User: The starting design is an antibody Fv against YajD, a putative HNH nuclease from Bacillota. How does it sit?

Target: MLKSCAYCGGIHKHGQRCPSKPAATKKTTYIDRFRWSRAWKSKRAYIADRDKHLCQVCLRNLHNTQIQYNFIDLEVHHIEPIADAWDKRLDDDNLISLCRYHHELAEKGLITKDKLKNIIRESTPGVLD

Starting design: VH: QVQLVQSGAEVKKPGASVKVSCKASGYTFTYYSIHWVRQAPGQGLEWMGRINPFDGDTKYAPRLQDRVTMTRDTSTSTVYMELSSLRSEDTAVYYCARMTYRDLFSFDYWGQGTTVTVSS VL: DVVMTQSPLSLPVTLGQPASISCKSSQSYNPRVSRLFVNWFQQRPGQSPRRLIYEVSKRASGVPDRFSGSGSGTDFTLKISRVEAEDVGVYYCMQGLQTPYTFGQGTRLEIK

Predicted structure:
């Protein structure tokens, strides 16, 4: 499959390395180590199952949703970023399944953290204060 | 215990509006969307729309979207459904129901229903 | 709109005997999605609807184990293994997959 390349503006076969792509030169960060950890992989799977393998913003038909029941290219998003809230990196109420498009909007703050927190709380059955 | 308590029965003439209230208790009001479902005499159930009390976000059934408005008052933990330009076919029992997305669009608690009669 | 079609619409049953209600969706979805969104409600005479089954086959809290749900694709079933007098009422299936959410026409269960 051919696709346009973000580095050179040309067209490459999907997966072909672009000569203009910068070389990878950075050390592994503590965030990288966390994302590779067994604890994170287990939590990510749990949250995906909690969210029924659906983008939670799409499910509510919010923010230019094209497909309401979107299970493709899901990522588990940290509402408070790992770098800003290390102690919440595995908290269920800080994690939400989003498609790539809505994940990007959340990263940019175009979907607010408070809205995302409301979305995951809205789904909690039988919780009393 | 979770409760949804609705306002009393209404009798209206065609062309009027009706506003039905649903007061929630026993849970955190802003954590659950409230949906409205109506049932005409001897008929089945029709979903009308919902409101998220957290931010007031609404979604209405396309058949009704020009005539229905849902609002909430977080200070009283109450949602309201207003239906305008009433017709005789709007005669029904109107229910509010709490939705949980965790159970994927399941209504776990229902109000007692409010009978609205539209007659000349 | 997704149409949910129930059969039978009238179901007379002898006490202690089984009952079965069918619900058919006008749309078929990816199996991962479709089996998660079907709900069943019971409406006893003069009462509000009550949730019986969610996610096709999960019983709601307080629902007796004589009620069970099953199905996949477009075809879903509610079963009552042994009908009791308190089971009289109208049973509705609902799809929670697409707005507007839609219910079946209802199945009136009666003791004959």
């Amino acid at each position: 499959m051919l696709k346009s390349c973000a580095y050179c503006g040309g067209i490459h076969k999907h997966g072909q390395r672009c000569p203009s792509k910068p070389a990878a030169t950075k050390k592994t960060t503590y965030i990288d180590r966390f994302r590779w950890s067994r604890a994170w992989k287990s939590k990510r799977a749990y949250i995906a199952d909690r969210d029924k393998h659906l983008c939670q913003v799409c499910l509510r038909n919010l923010h230019n949703t094209q497909i309401q029941y979107n299970f493709i290219d899901l990522e588990v998003h940290h509402i408070e970023p790992i770098a800003d809230a290390w102690d919440k990196r595995l908290d269920d109420d800080n994690l939400i399944s989003l498609c790539r498009y809505h994940h990007e909007l959340a990263e940019k703050g175009l979907i607010t953290k408070d809205k995302l927190k409301n979305i995951i709380r809205e789904s909690t059955p039988g919780v009393l204060d | 215990q979770v409760q949804l308590v609705q306002s009393g029965a209404e009798v209206k003439k065609p062309g009027a509006s009706v506003k039905v209230s649903c007061k929630a208790s026993g849970y955190t009001f802003t954590y659950y969307s409230i949906h409205w479902v109506r049932q005409a005499p001897g008929q089945g159930l029709e979903w009308m729309g919902r409101i998220n009390p957290f931010d007031g976000d609404t979604k209405y059934a396309p058949r009704l979207q020009d005539r229905v408005t849902m609002t909430r008052d977080t200070s009283t933990s109450t949602v309201y459904m207003e239906l305008s330009s009433l017709r005789s076919e709007d005669t029904a029992v109107y229910y509010c129901a709490r939705m949980t997305y965790r159970d994927l669009f399941s209504f776990d608690y229902w109000g007692q229903g409010t009978t609205v009669t539209v007659s000349s | 709109d997704v149409v949910m079609t129930q059969s039978p619409l009238s179901l007379p049953v002898t006490l202690g005997q089984p009952a079965s209600i069918s619900c058919k969706s006008s749309q078929s979805y990816n199996p991962r999605v479709s089996r998660l969104f079907v709900n069943w409600f019971q409406q006893r005479p003069g009462q509000s609807p009550r949730r019986l089954i969610y996610e096709v086959s999960k019983r709601a809290s307080g629902v007796p184990d004589r009620f069970s749900g099953s199905g996949s694709g477009t075809d879903f079933t509610l079963k009552i293994s042994r009908v009791e007098a308190e089971d009289v009422g109208v049973y509705y299936c609902m799809q929670g997959l697409q707005t507007p959410y839609t219910f079946g026409q209802g199945t009136r269960l009666e003791i004959k």

Model: VH meets the target helix carrying K115, N118, R121 and E122, while VL faces loop residues K52, Y69 and F71. Numbering is sequential along each chain. Every structure and every change in binding here is computed, not measured.

User: VH Y101 rests against target R60 and E122. Briefly, how does Y101Q change binding?

Model: It erodes predicted binding. No reliable pose emerges, but the aromatic ring probably supplies useful packing.

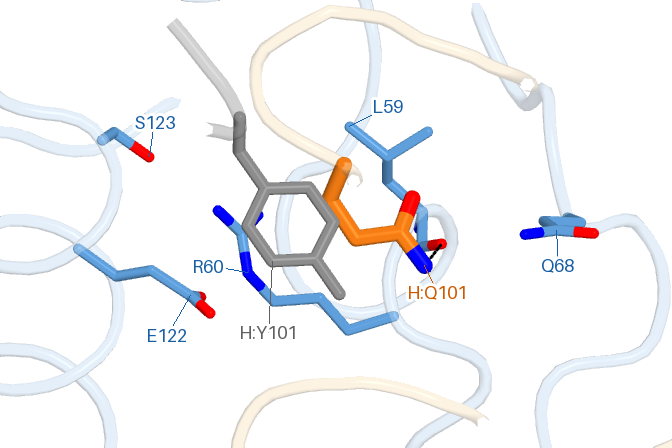
VH Y101Q near target R60 and E122, with the old side chain gray, the new orange and target residues blue. In every panel, a dashed line is a polar contact in that particular model; the discussion ignores those that don't recur across predictions.

User: VH Y31 lies against target R121. After VH Y31H and Y101N, is binding more or less avid?

Model: Less avid, by prediction. The contacts are uncertain; losing the Y101 ring may again matter, though either mutation could contribute.

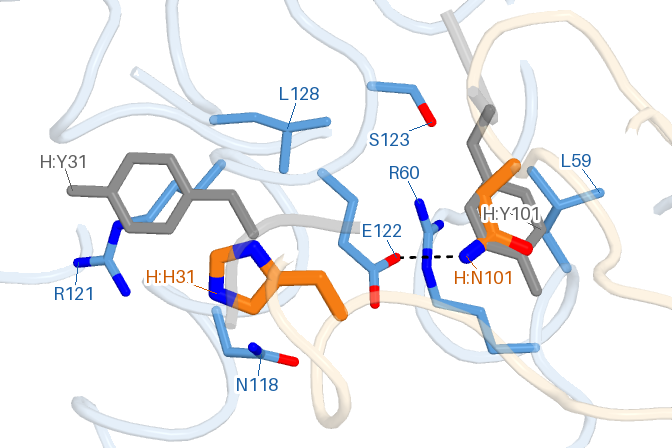
VH Y31H and Y101N near target R60, R121 and E122.

User: VH D55 forms a salt bridge with target K115, and VL G96 grazes target Y69. Would you expect D55Y with G96R to help engagement?

Model: No, they are expected to hinder it. The pose is unsettled, but tyrosine cannot keep that salt bridge, a plausible cost.

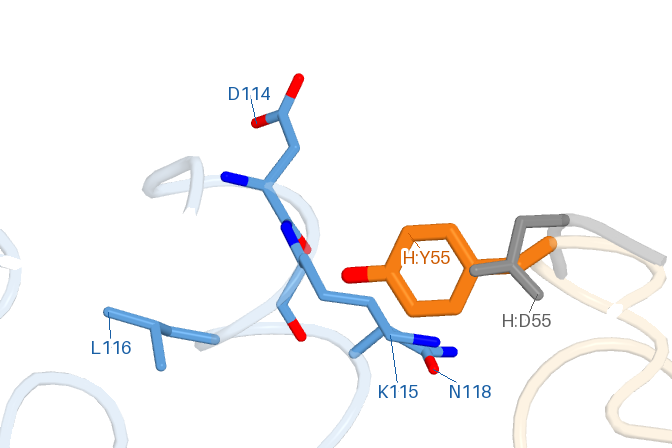
VH D55Y near target K115, overlaid on the starting pose.

User: VH F54 packs against target D114 and N118, while VH G26 has no lasting contact. Would one anticipate weaker binding from G26L with F54T?

Model: Yes, weaker binding is predicted, without a dependable pose. Threonine may cover too little of the helix, though losing glycine could also strain CDR-H1.

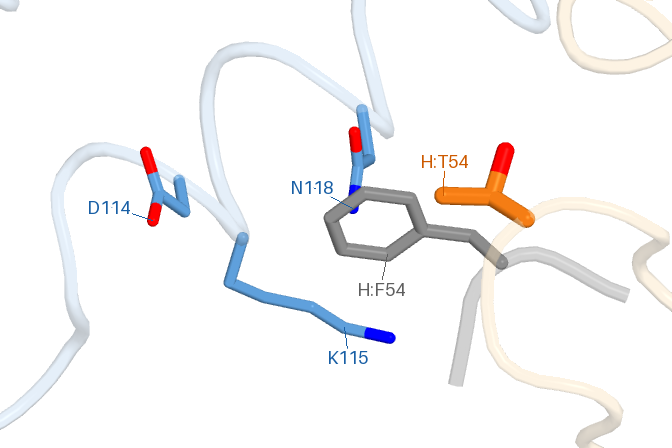
VH F54T near target D114, K115 and N118.

User: VL E55 pairs with target K52, and VL Q98 skims target Q68 and Y69. Do E55W and Q98F strengthen the hold?

Model: No, modelled binding gets weaker. Neither ring can be placed reliably; giving up the charge pair may contribute.

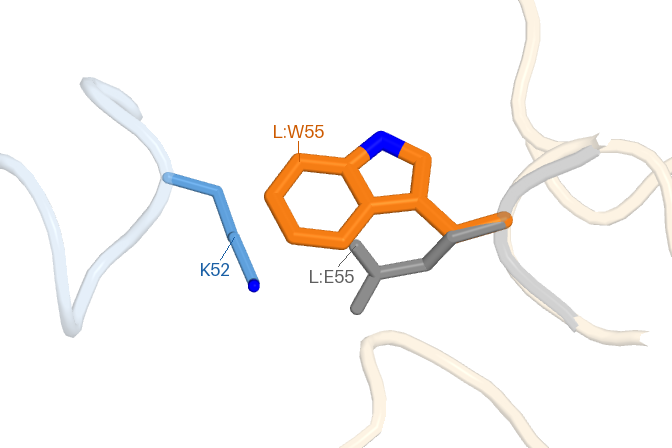
VL E55W near target K52, overlaid on the starting pose.

User: VH R102 bridges to target D51, hydrogen-bonds to the I120 backbone, and touches S123, P125 and the target's similarly charged R50. What does R102E do alongside VH F54Y at the helix?

Model: The pair erodes computed binding and leaves the pose unclear. Glutamate might repel target D51, but the added hydroxyl could also be responsible.

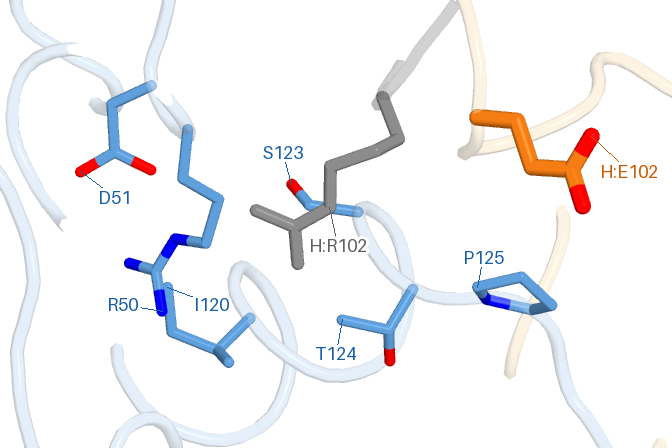
VH R102E near target R50, D51 and I120.

User: VH D103 has no steady partner. After D103M plus VH Y101S, replacing the ring against target R60, is binding more or less avid?

Model: Less avid, the prediction suggests, with no trustworthy pose. That again fits a need for the ring, although D103M is not tested separately.

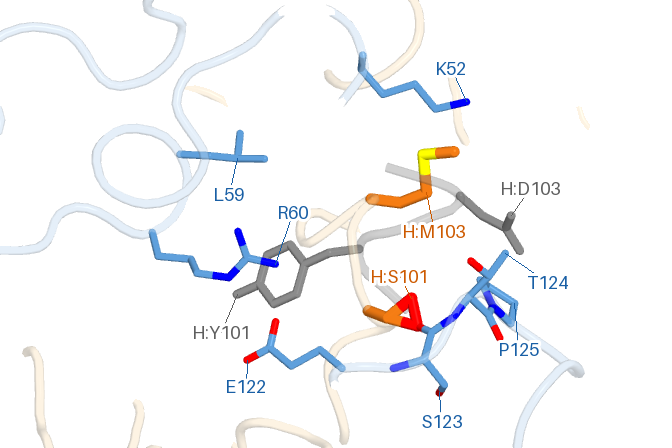
VH Y101S and D103M near target K52, R60 and E122.

User: VL R32 brushes target H53 and F71. Should R32H help engagement when paired with VH F54T at the helix?

Model: No, they are predicted to hinder it. The contacts are unresolved, but F54T now appears in two weaker designs, making it the likelier cause.

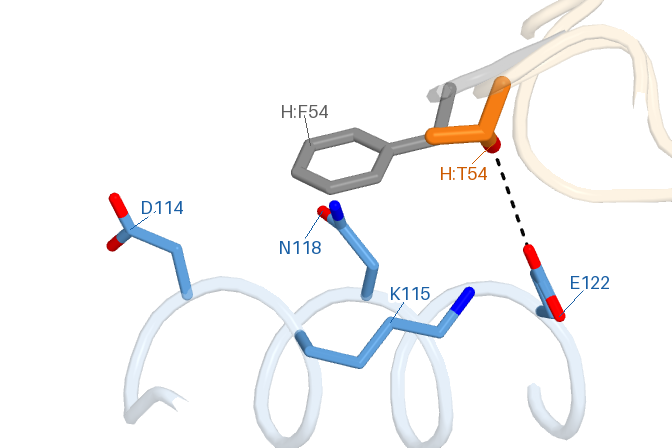
VH F54T near target D114, N118 and E122.

User: VH L104 leans on target K52. Would one anticipate weaker binding from L104M with VH F54I?

Model: Yes, weaker binding is expected, so the start remains the working design. With no clear pose, this only hints that hydrophobicity alone is insufficient at VH 54.

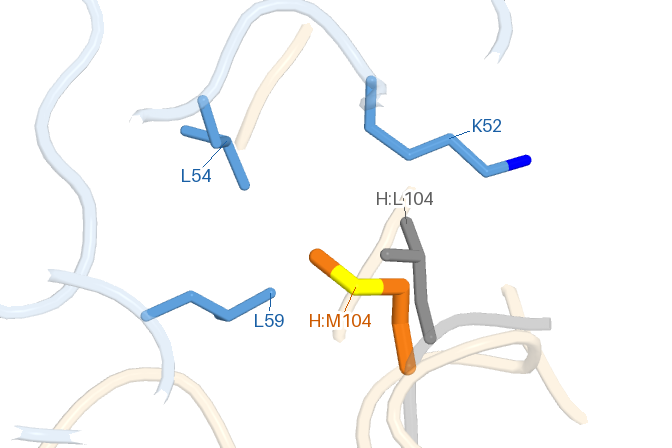
VH L104M near target K52, L54 and L59.

User: Do VH Y31D, against target R121, and VH R102K, beside target R50 and D51, strengthen the hold?

Model: Yes, predicted binding strengthens greatly, and this becomes the working design. D31 forms a salt bridge with R121. K102 keeps the contact with target P125 but leaves both D51 and R50. VH N52 gains a hydrogen bond to target E122, and VL Y101 one to Q68, while VL L97 loses its bond to Y69. Better charge matching may explain the gain, though neither mutation can be credited alone.

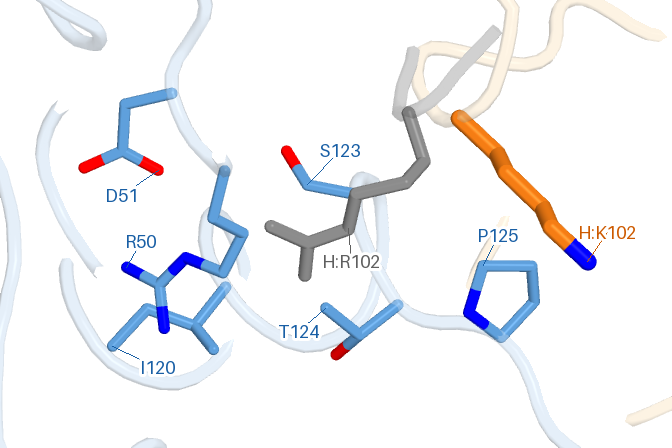
VH R102K near target R50, D51 and P125.

User: VL Y101 now bonds to target Q68, and VH F54 still covers target D114 and N118. How do VL Y101G and VH F54K change binding?

Model: They sharply erode predicted binding, leaving no credible pose. Both rings are gone, and lysine may be unwelcome near target K115.

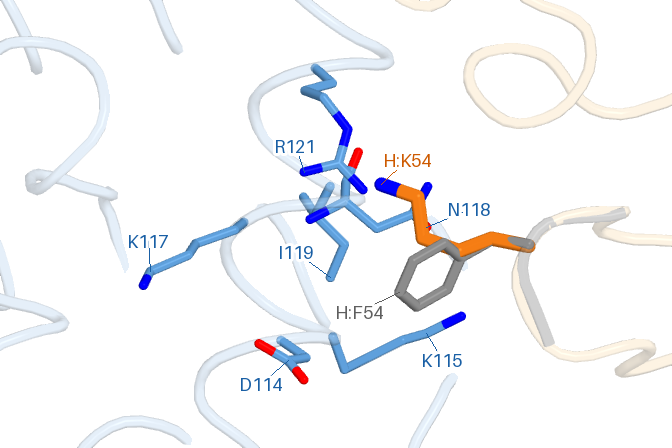
VH F54K near target D114, K115 and N118, overlaid on the working design's pose.

User: VH D31 pairs with target R121. After D31R, is binding more or less avid?

Model: Less avid, as modelled. R31 still touches R121 and bridges to target D129 instead, which apparently does not make up for placing two positive charges together.

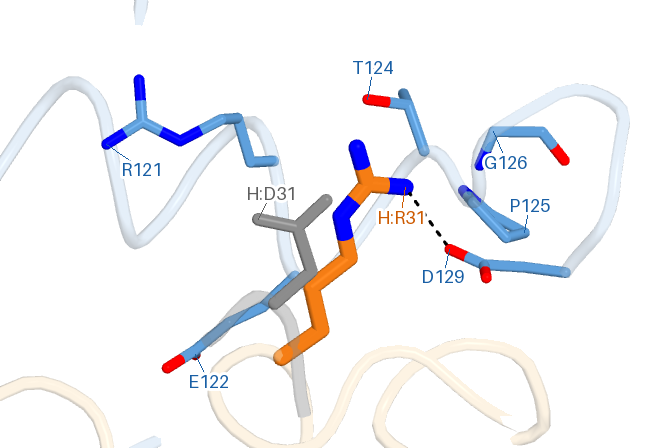
VH D31R near target R121 and D129.

User: Would you expect VH F54T alone, replacing the ring against target D114 and N118, to help engagement?

Model: No, it is predicted to hinder it severely. No firm pose results, but this isolates the mutation and suggests that a small polar side chain cannot replace the ring's broad packing.

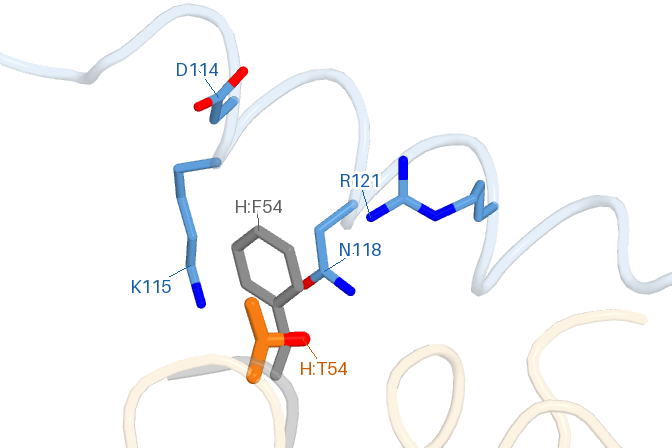
VH F54T near target D114 and N118, overlaid on the working design's pose.

User: VH N52 hydrogen-bonds to target N118 and E122, and VH D31 bridges to target R121. Would one anticipate N52D with D31Y binding less well than the working design?

Model: No, better binding is predicted, and both are carried forward. D52 forms a salt bridge with target K115, and the restored Y31 lies against N118 and R121. VH K102 trades its contact with target P125 for a backbone hydrogen bond to K52. The new charge pair and packing may together outweigh the lost bridge.

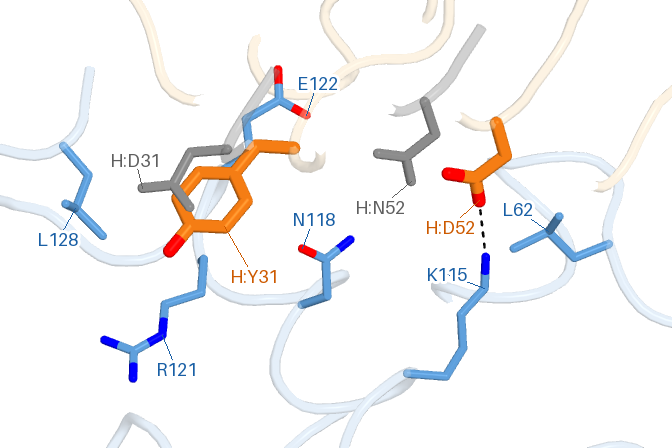
VH D31Y and N52D near target K115, N118 and R121.

User: VH R50 hydrogen-bonds to the backbone of target N61. Does R50E strengthen the hold?

Model: No, computed binding gets weaker. E50 makes no stable contact, although VH K59 picks up N61. Glutamate is shorter and cannot donate arginine's hydrogen bond, which probably explains the loss.

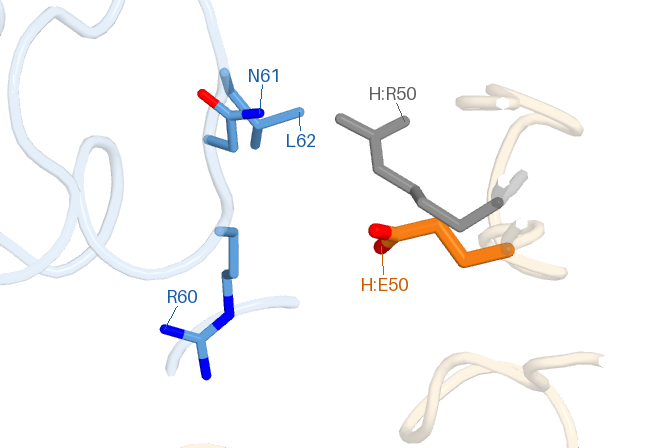
VH R50E near target R60, N61 and L62.

User: VH F105 now only grazes target Q68 and Y69. How does F105N change binding?

Model: It boosts predicted binding and joins the working design. N105 itself just skims target L59, Q68 and Y69, so its contacts explain little. However, VH L104 gains packing against Y69 and VL T99 a backbone hydrogen bond to Q68, while VL Y101 loses packing there. A smaller residue may let neighbouring loops settle.

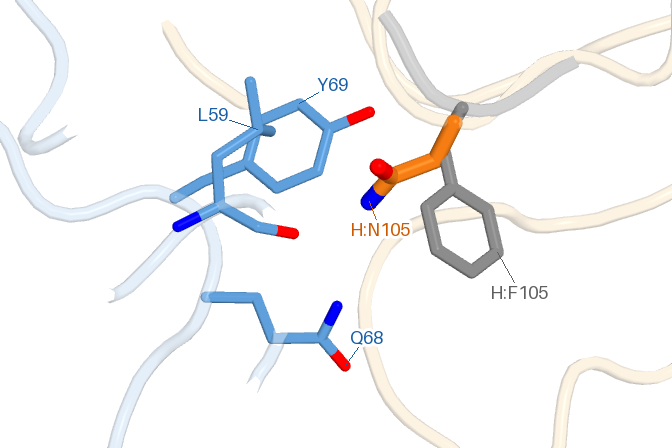
VH F105N near target L59, Q68 and Y69.

User: Which design comes out best overall?

Model: The one differing from the start by VH N52D, R102K and F105N. It is predicted to bind far better, with a confidently modelled interface.

Final design: VH: QVQLVQSGAEVKKPGASVKVSCKASGYTFTYYSIHWVRQAPGQGLEWMGRIDPFDGDTKYAPRLQDRVTMTRDTSTSTVYMELSSLRSEDTAVYYCARMTYKDLNSFDYWGQGTTVTVSS VL: DVVMTQSPLSLPVTLGQPASISCKSSQSYNPRVSRLFVNWFQQRPGQSPRRLIYEVSKRASGVPDRFSGSGSGTDFTLKISRVEAEDVGVYYCMQGLQTPYTFGQGTRLEIK

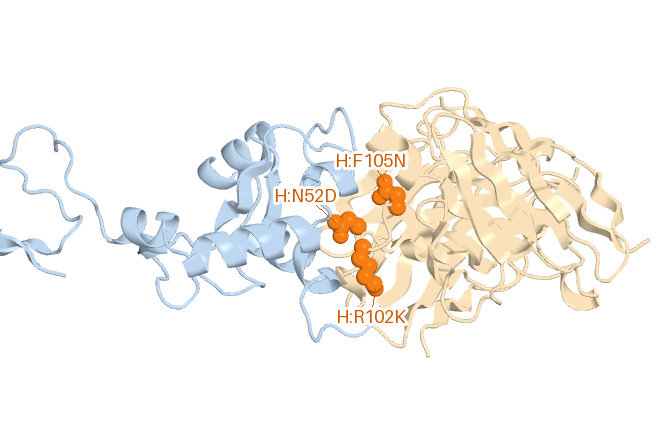
The final complex, with the target pale blue, the binder pale orange and side chains differing from the start as orange spheres.

User: What does this target want from a binder?

Model: The predictions favor aromatic packing from VH F54 against target D114, K115 and N118, and from VH Y101 against L59 and R60. They also favor VH R50 as a hydrogen-bond donor to the target backbone at R60 and N61. Single mutations support all three, as well as asparagine over phenylalanine at VH 105.

Less directly, they favor acidic VH D52 and D55 around target K115, and VL E55 opposite K52. In the final model, VH K102 reaches target E122 and D129, VH Y31 covers R121, and hydrophobic VH L104 and VL V33, L36, F37 and L97 surround target Y69.

They argue against smaller polar residues at VH 54 or 101, arginine at VH 31 and glutamate at VH 50.